# Reading a nanobody's grip on TenI

## The two chains and the site

The target is the regulatory protein TenI from Clostridia; the sequence shown may be one domain of it.

Target sequence: MNTFMYRKYICITNKHLVSGSGGAECTMNEYITQIEKCVALHPYAMILREKDMDRQDYRELARHIQVMCREASVKMFVHSDISVAEYAGCGNVHFSMEHFKQMCDEQADVIKRLDCVSVSCHSMEEAVNAVRAGADQVVLGTIFETQCKPGKIGAGLSFLKEVCRAAHTVNTTVKVFAIGGIKPDNIDKVLEAGADGGCMMSWFMQHN

The binder is a nanobody, a single antibody domain that makes most of its contacts through three loops. Residues are numbered sequentially along each chain, not by an antibody scheme.

Starting binder sequence: EVQLVESGGGLVQAGGSLRLSCVASGIIIGKRQMAWYRQPPGNERDWVATIYRGATEYADSVKGRFTVSRDNAKNTLYLQMNSLEPEDTATYYCWDFRSQIWGQGTLVTVSS

Modelled complex:
Amino acid sequence: MNTFMYRKYICITNKHLVSGSGGAECTMNEYITQIEKCVALHPYAMILREKDMDRQDYRELARHIQVMCREASVKMFVHSDISVAEYAGCGNVHFSMEHFKQMCDEQADVIKRLDCVSVSCHSMEEAVNAVRAGADQVVLGTIFETQCKPGKIGAGLSFLKEVCRAAHTVNTTVKVFAIGGIKPDNIDKVLEAGADGGCMMSWFMQHN
Amino acid sequence: EVQLVESGGGLVQAGGSLRLSCVASGIIIGKRQMAWYRQPPGNERDWVATIYRGATEYADSVKGRFTVSRDNAKNTLYLQMNSLEPEDTATYYCWDFRSQIWGQGTLVTVSS
């Protein structure tokens, strides 16, 4: 197996997409087993995006997965919650653009102490502003049409190319990842546009 | 089937010590992520301490006073509680992360 085949991907978690026994919602054990399979593919990173999870469970998940990811050289991001990131010993946090702006205004010292700041962006303006404000990477969507966000028109590859150029003009080291409709059969076009990779959710959560 | 059975609770004076035990069956606890939680009377369940592969973490309110440990030969998780305060009064629960199973709890009452 080529251990570098999946280095162009960010795995975005969603427990709701993992199949449980008998079609029921998966157990935490079944979910962790699926995460183990994903980590074994050695993606560039994993974003623990579990918006509906009980916070105590999410804290323990983050600590558990951080150990697993570190052993596999996979970068783990905690979604939004700084105190969970601290508990997990994780210096990588992923923010919405709105939350990132609030953190920059109210808790800039906290942002500066993080190892890697990742921000969800949906426009050229958001991407450029996030990079100017110190984001180390941006996750840009929606690039292709996807069922995860019905009714939202994908921004396309030319938009991605323009954003990559603008972001790198501001900071030559920033990484840009595409999200929305990303699949193995279109990832090469994403890379050709200048992005550093793509994010997949359903593909990873349902991978055998 | 996973079962967790807590014991060792009781009445203790402030400044005293207790050691809680959690005997596990249906799992081998040696590598697992396990935790102690407590529920003060009339309040929500609060996290106390976690152990995973020998690493430990503690709530700020108990750091330096409480120690989580395990004895793999007895398949038992422990919580050593020193310098107890009335605010430590609670029912204490053992929890296994992967199974999501809780014990039935053991009551600790700290008198002033």

Everything here, structures and outcomes alike, is computed by a structure prediction model; no experiment has tested it.

Where does this binder sit? On target helices, over a patch that mixes three characters. Met28, Ile32, Leu61, Val67 and Met68 are greasy. Glu36, Glu60 and Glu71 are acidic, while Arg63 and Arg70 are basic. His64 lies among them. In the starting model, the binder's third loop brings Phe97 to the greasy residues and Arg98 to Glu36. Its second loop places Tyr52 on His64 and Val67, Arg53 by Glu71, and Glu57 by Arg63. Gln33, in the first loop, hydrogen-bonds with Glu60 and His64.

Each variant below changes the parent, the best design so far. Its edits are kept together if the variant is predicted to be better, and otherwise all are dropped.

## The second loop over the helices

Would T50N + Y52E + R53K be a step backward for this binder? Yes, predicted binding worsens by a wide margin. In the parent, the binder's Thr50 hydrogen-bonds to Glu60 and Tyr87 of the target, Tyr52 packs against His64 and Val67, and Arg53 pairs with Glu71. With the edits, the model finds no placement it trusts, so the new contacts can't be read. Y52E probably hurts, since it trades an aromatic ring for a negative charge beside a greasy valine, but the three edits aren't separated.

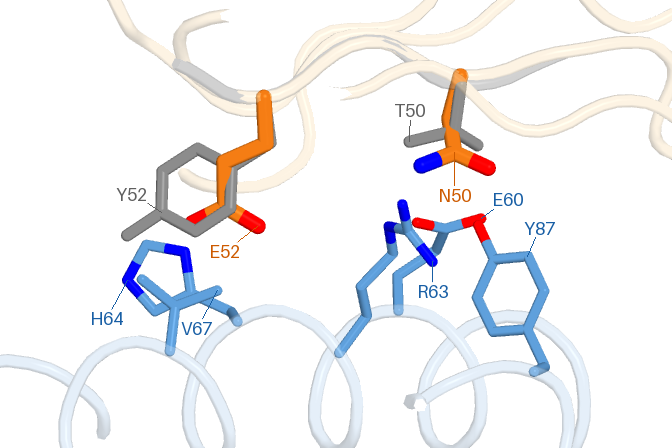
Y52E and T50N laid onto the parent's pose, near target residues Glu60, Arg63, His64, Val67 and Tyr87; old side chains are gray, new ones orange and target residues blue. In every panel, a dashed line is a polar contact in that particular model; the discussion ignores those that don't recur across predictions.

Evaluate T50S + R53L + E57D: better binder, worse binder, or equivalent? Worse binder, by a large predicted margin. The parent's Arg53 forms a salt bridge with the target's Glu71, and its Glu57 forms another with Arg63 while touching Tyr87. Again the variant gets no dependable pose. Leucine carries no charge to offer Glu71, which may be part of the trouble. The serine and aspartate are gentler changes, but nothing here clears them.

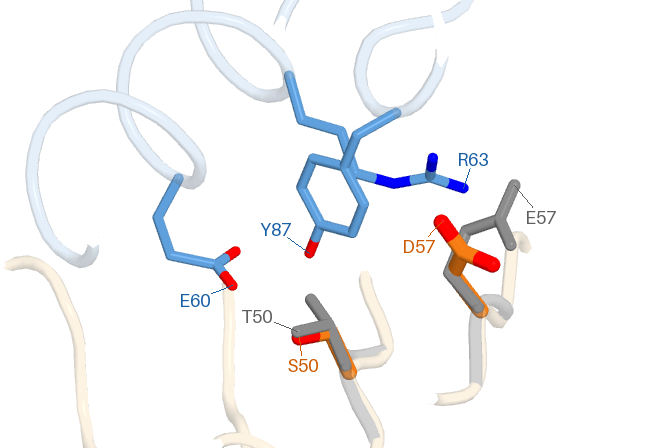
T50S and E57D laid onto the parent's pose, with target residues Glu60, Arg63 and Tyr87.

## The first and third loops around His64

What happens to affinity for the target when Q33K + W95Y is introduced into the binder? Affinity is predicted to fall sharply. Gln33 of the binder hydrogen-bonds to Glu60, both side chain and backbone, and to the side chain of His64; Trp95 lies against Glu60. Neither replacement can be placed with confidence. Tyrosine is aromatic too, but smaller than tryptophan, so lost packing is a plausible factor. The lysine may matter as much.

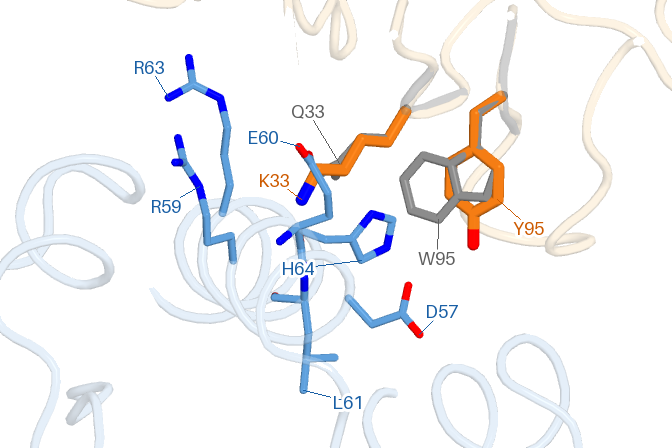
Q33K and W95Y laid onto the parent's pose, with target residues Asp57, Arg59, Glu60, Leu61, Arg63 and His64.

Does Y52D + F97Y strengthen the binding of the binder to the target? No, predicted binding gets much weaker. Phe97 is the binder's greasy centerpiece, touching Met28, Ile32, Glu60, Leu61 and His64 of the target, while Tyr52 covers His64 and Val67. The model loses its hold on the complex. Aspartate removes a ring and adds a charge, a poor match for Val67. Whether the extra hydroxyl of F97Y also does harm can't be told from this pair.

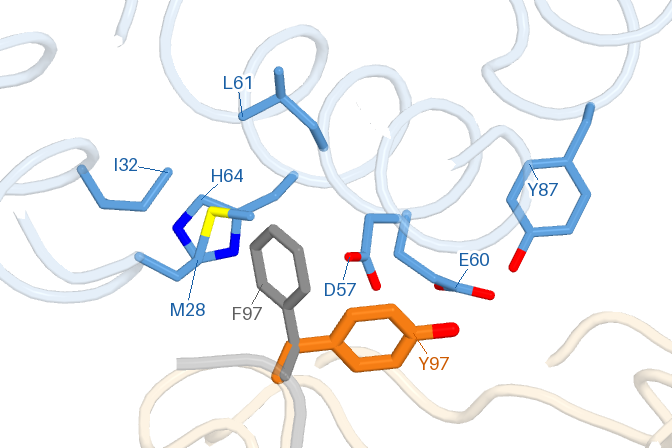
F97Y laid onto the parent's pose, with target residues Met28, Ile32, Asp57, Glu60, Leu61, His64 and Tyr87.

Would Y52I + R53I be a step backward? Yes, a large one by prediction. Here the replacements are greasy, not charged, yet the pose is still unreliable. Isoleucine at 52 could suit the target's Val67 but lacks the flat ring that tyrosine lays on His64 and Val67. At 53, it gives up the salt bridge with Glu71. The likeliest reading is that grease alone doesn't replace an aromatic ring beside a positive charge.

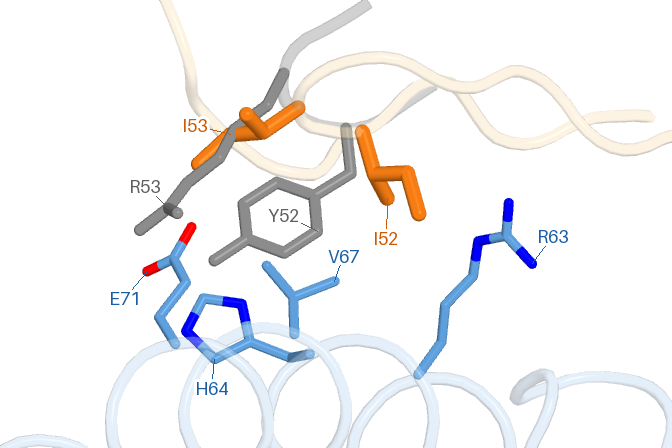
Y52I and R53I laid onto the parent's pose, with target residues Arg63, His64, Val67 and Glu71.

Evaluate T50I + Q100H: better, worse, or equivalent? Equivalent, as far as the model can tell, so the parent stays. The binder shifts on the target. Ile50 gives up the hydrogen bonds to Glu60 and Tyr87 and packs on Arg63, His64 and Val67 instead, while His100 stays against Met28, as Gln100 did. Elsewhere, Gln33 swaps its bonds to Glu60 for one to the backbone of His64, and the binder's Tyr37 now bonds to Glu60 and His64. Polar contacts lost at position 50 seem to be repaid by packing and by these new bonds.

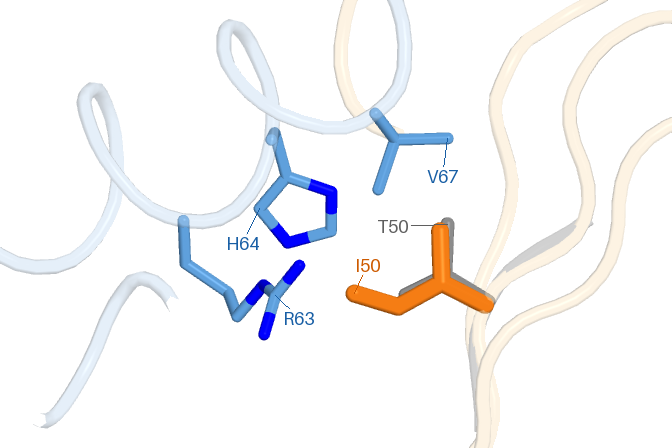
T50I in its own pose with the old binder laid over it, beside target residues Arg63, His64 and Val67.

What happens to affinity when Y52R + T56S goes in? It is predicted to drop steeply. Thr56, also in the second loop, has only a glancing contact with the target's Arg63, and serine is a close relative. That throws suspicion on Y52R, though it doesn't prove the case. Arginine is long and can reach, but it has no aromatic ring to set against His64 and Val67. The variant yields no trustworthy pose to show more.

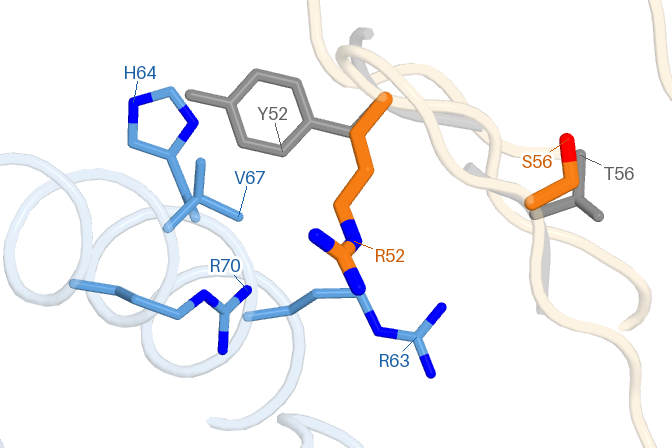
Y52R and T56S near target residues Arg63, His64, Val67 and Arg70.

Does T50Q + Y52D strengthen binding? No, the prediction is much weaker binding. Thr50 is compact and bonds with Glu60 and Tyr87; glutamine is polar too, but bulkier. Aspartate at 52 again replaces the ring over His64 and Val67 with a negative charge. With the interface unresolved, the loss of Tyr52 is a reasonable suspect, and the glutamine's share is unknown.

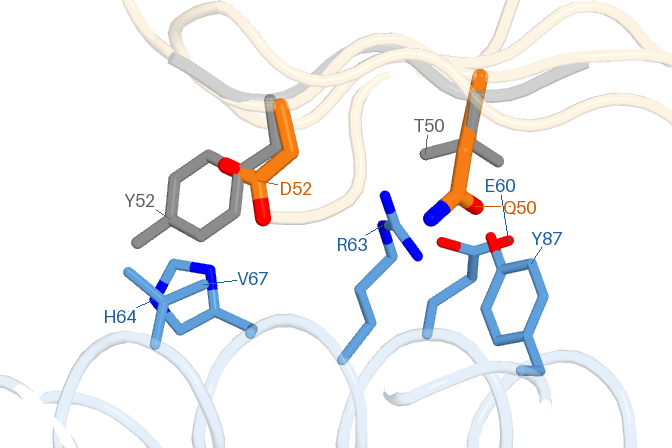
Y52D and T50Q laid onto the parent's pose, with target residues Glu60, Arg63, His64, Val67 and Tyr87.

Would Y52L + R98V be a step backward? Yes, and a big one in the model's ranking. The parent's Arg98, in the third loop, does several jobs: it forms a salt bridge with the target's Glu36, hydrogen-bonds with Asn29 and Thr33, and packs on Ile32. Valine could still touch Ile32, but it has no charge for Glu36, a likely cost. Leucine at 52 removes the aromatic ring at the same time, so the blame can't be divided.

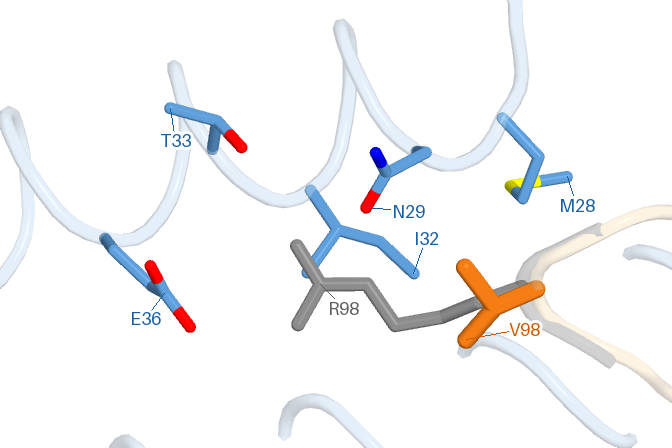
R98V near target residues Met28, Asn29, Ile32, Thr33 and Glu36.

Evaluate A55S + W95Y: better, worse, or equivalent? Worse, and predicted to be far so. Ala55 only brushes the target's Arg63, and serine adds just a small hydroxyl there. Trp95 has the more substantial contact, packing on Glu60. The smaller tyrosine ring is therefore the likelier weak point, as it may have been beside Q33K, but the model gives no firm pose to confirm it.

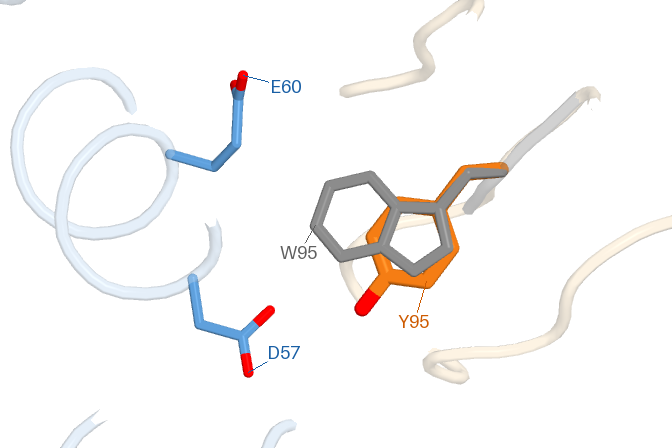
W95Y laid onto the parent's pose, with target residues Asp57 and Glu60.

## The charged edges

What happens to affinity when R53K + G54R + R98K is introduced? Affinity is predicted to rise, and all three edits carry forward. The binder settles into a shifted pose. Lys98 keeps the salt bridge with the target's Glu36 and a backbone hydrogen bond to Asn29, though it loses the bonds to Thr33. Lys53 makes only light contact with Glu71, and Arg54 has no steady partner, as Gly54 had none. Gln33 now reaches the backbone of His64 and packs on Val67. Keeping a positive charge by Glu36 probably helps the swap at 98 to be tolerated, but the contacts don't show where the gain comes from.

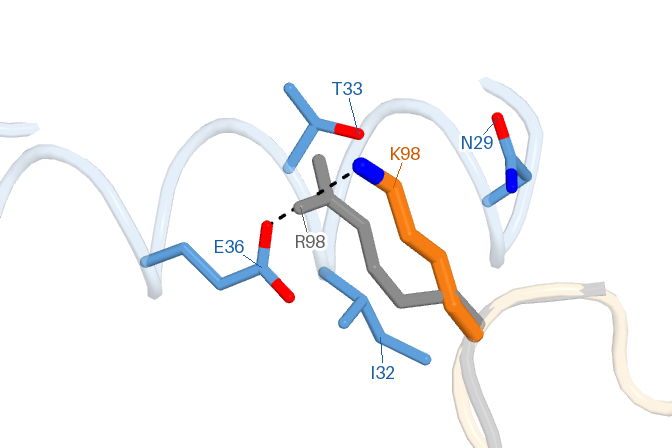
R98K in its own pose with the old binder laid over it, beside target residues Asn29, Ile32, Thr33 and Glu36.

## The first loop beside His64 and Met68

Does Q33L + A35S strengthen binding? Yes, it is predicted to strengthen it, and both edits join the parent. Gln33 had been hydrogen-bonding to His64 and packing on His64 and Val67. Leu33 drops the bonds and packs on His64 and Met68, while Ser35 gains a hydrogen bond to His64 where Ala35 had little contact. A greasy side chain suits Met68, which may explain some of the gain; the serine's part isn't isolated.

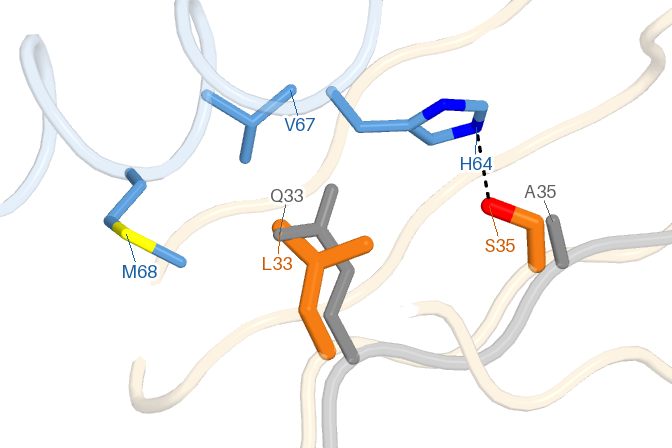
Q33L and A35S near target residues His64, Val67 and Met68.

Would S35T + A55G + E57D be a step backward? Yes, a large one by prediction. In this parent, Ser35 bonds to the target's His64, Ala55 packs on Glu71, and Glu57 now pairs with Arg70 and touches Val67. The variant leaves the model without a convincing complex. Threonine is bulkier than serine and may crowd the space by His64, but any of the three edits could be responsible.

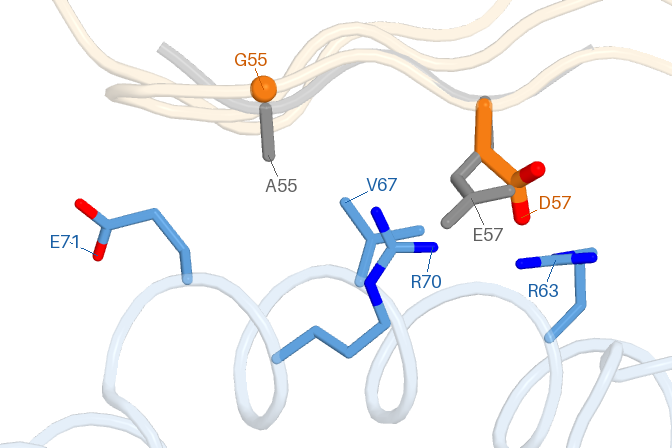
E57D and A55G laid onto the parent's pose, with target residues Arg63, Val67, Arg70 and Glu71.

## The greasy core and its rim

Evaluate Y52V + F97D: better, worse, or equivalent? Worse, with a large predicted loss. The parent's Phe97 now sits among Ile32, Leu61, His64, Ile65 and Met68 of the target, and Tyr52 packs on Met68 and Glu71. No usable pose emerges from the variant. A negative charge is a poor fit among so many greasy neighbors, so F97D is a strong suspect, although Y52V also removes a ring.

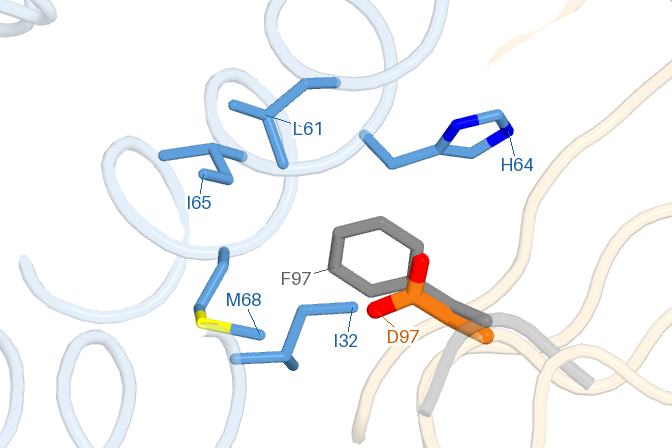
F97D laid onto the parent's pose, with target residues Ile32, Leu61, His64, Ile65 and Met68.

What happens to affinity with L33S + S35G + F97Y? It is predicted to fall a long way. Leu33 had been packing on His64 and Met68, and Ser35 bonding to His64. Serine at 33 is small and polar, so it probably leaves Met68 poorly covered. Glycine gives up the side chain at 35, and tyrosine puts a hydroxyl into the pocket of Phe97. The pose is too uncertain to rank these losses.

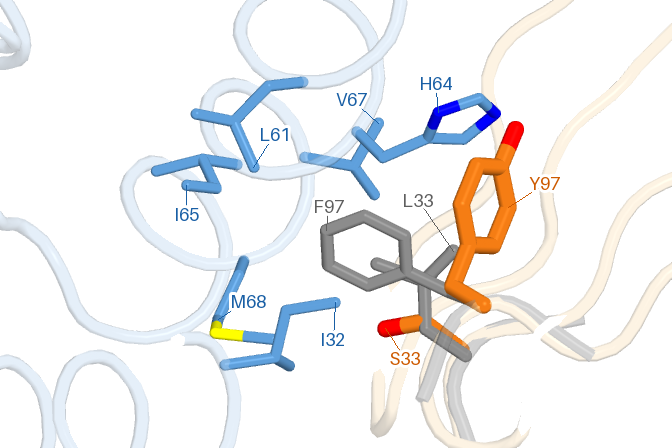
F97Y and L33S laid onto the parent's pose, with target residues Ile32, Leu61, His64, Ile65, Val67 and Met68.

Does Y52R + K53E + K98R strengthen binding? No, binding is predicted to be far weaker. Lys53 forms a salt bridge with the target's Glu71; glutamate there sets negative against negative, a likely source of repulsion. K98R keeps the positive charge for Glu36, and arginine served there in the starting design, so it looks the less suspicious edit. Y52R loses the ring over Met68. The model offers no clear arrangement to settle the matter.

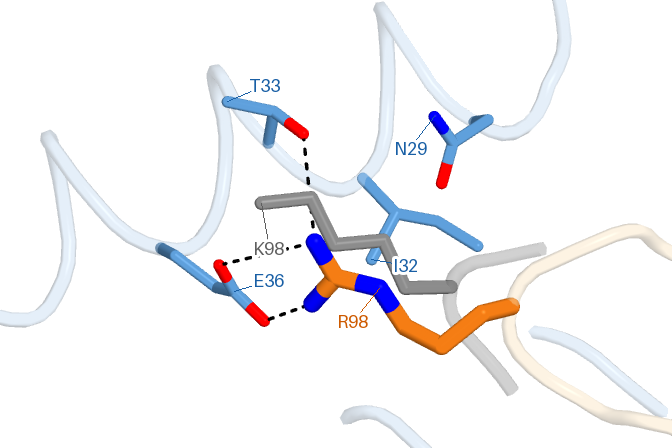
K98R near target residues Asn29, Ile32, Thr33 and Glu36.

Would S35A + E57A be a step backward? No, a step forward by prediction, and both edits are kept. Ala35 loses the hydrogen bond to His64, and Ala57 gives up the salt bridge with Arg70, keeping only light contact with Arg63, Val67 and Arg70. In return, the binder's Thr50 hydrogen-bonds to His64 and packs on it, and the backbone of Arg54 bonds to Glu71. These new contacts may outweigh the lost ones, though the two edits aren't separated.

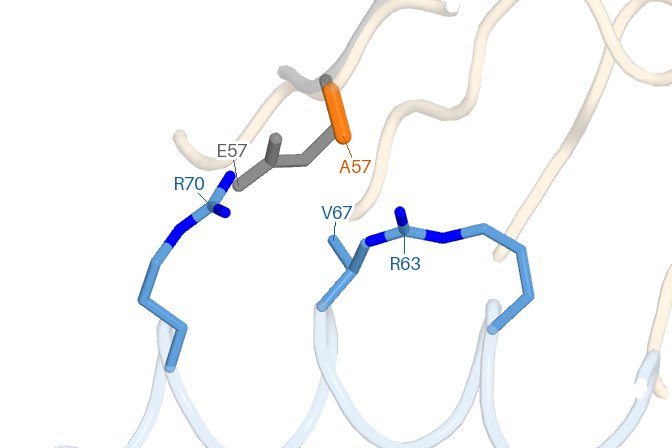
E57A near target residues Arg63, Val67 and Arg70.

## What this target wants from a binder

That last variant is the overall best, predicted to be far better than the start. It differs from it by Q33L, R53K, G54R, E57A and R98K; position 35 is back to alanine.

Final binder sequence: EVQLVESGGGLVQAGGSLRLSCVASGIIIGKRLMAWYRQPPGNERDWVATIYKRATAYADSVKGRFTVSRDNAKNTLYLQMNSLEPEDTATYYCWDFKSQIWGQGTLVTVSS

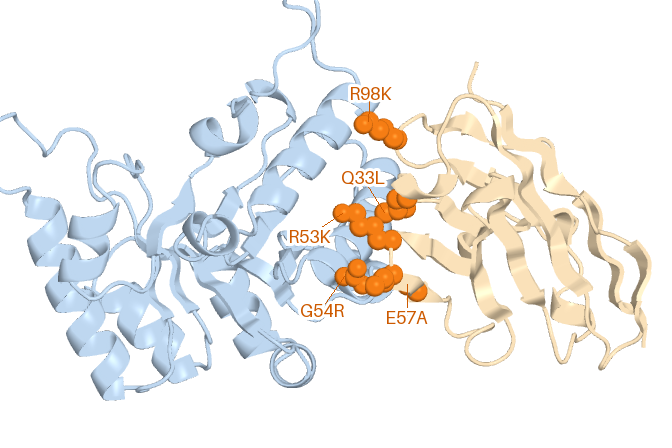
The whole final complex, with the target pale blue, the binder pale orange and the side chains that differ from the start shown as orange spheres.

The predictions favor a greasy, aromatic center with positive charge at its rim. Phe97 fills the core around Ile32, Leu61, His64, Ile65 and Met68; tyrosine and aspartate there appear only in failing variants. Tyr52 covers Met68 and Glu71, and every replacement tried, whether charged or greasy, falls in a variant that does far worse. Trp95 packs on His64, and tyrosine fares badly in both its pairings. None of these edits was tested alone, so the case for each ring is strong but not proven.

At the rim, position 98 wants a positive charge for Glu36, and lysine or arginine can supply it. Positive side chains at 53 and 54 suit Glu71; avoid a negative one. Leucine at 33 fits His64 and Met68. Position 35 accepts alanine or serine, while threonine and glycine appear only in losing company. At 57, the salt bridge seems dispensable, since alanine is part of the best design, while aspartate twice sits in a poor one. Thr50 is best left alone: isoleucine gains nothing in its one pairing, and the polar swaps all come in failing sets.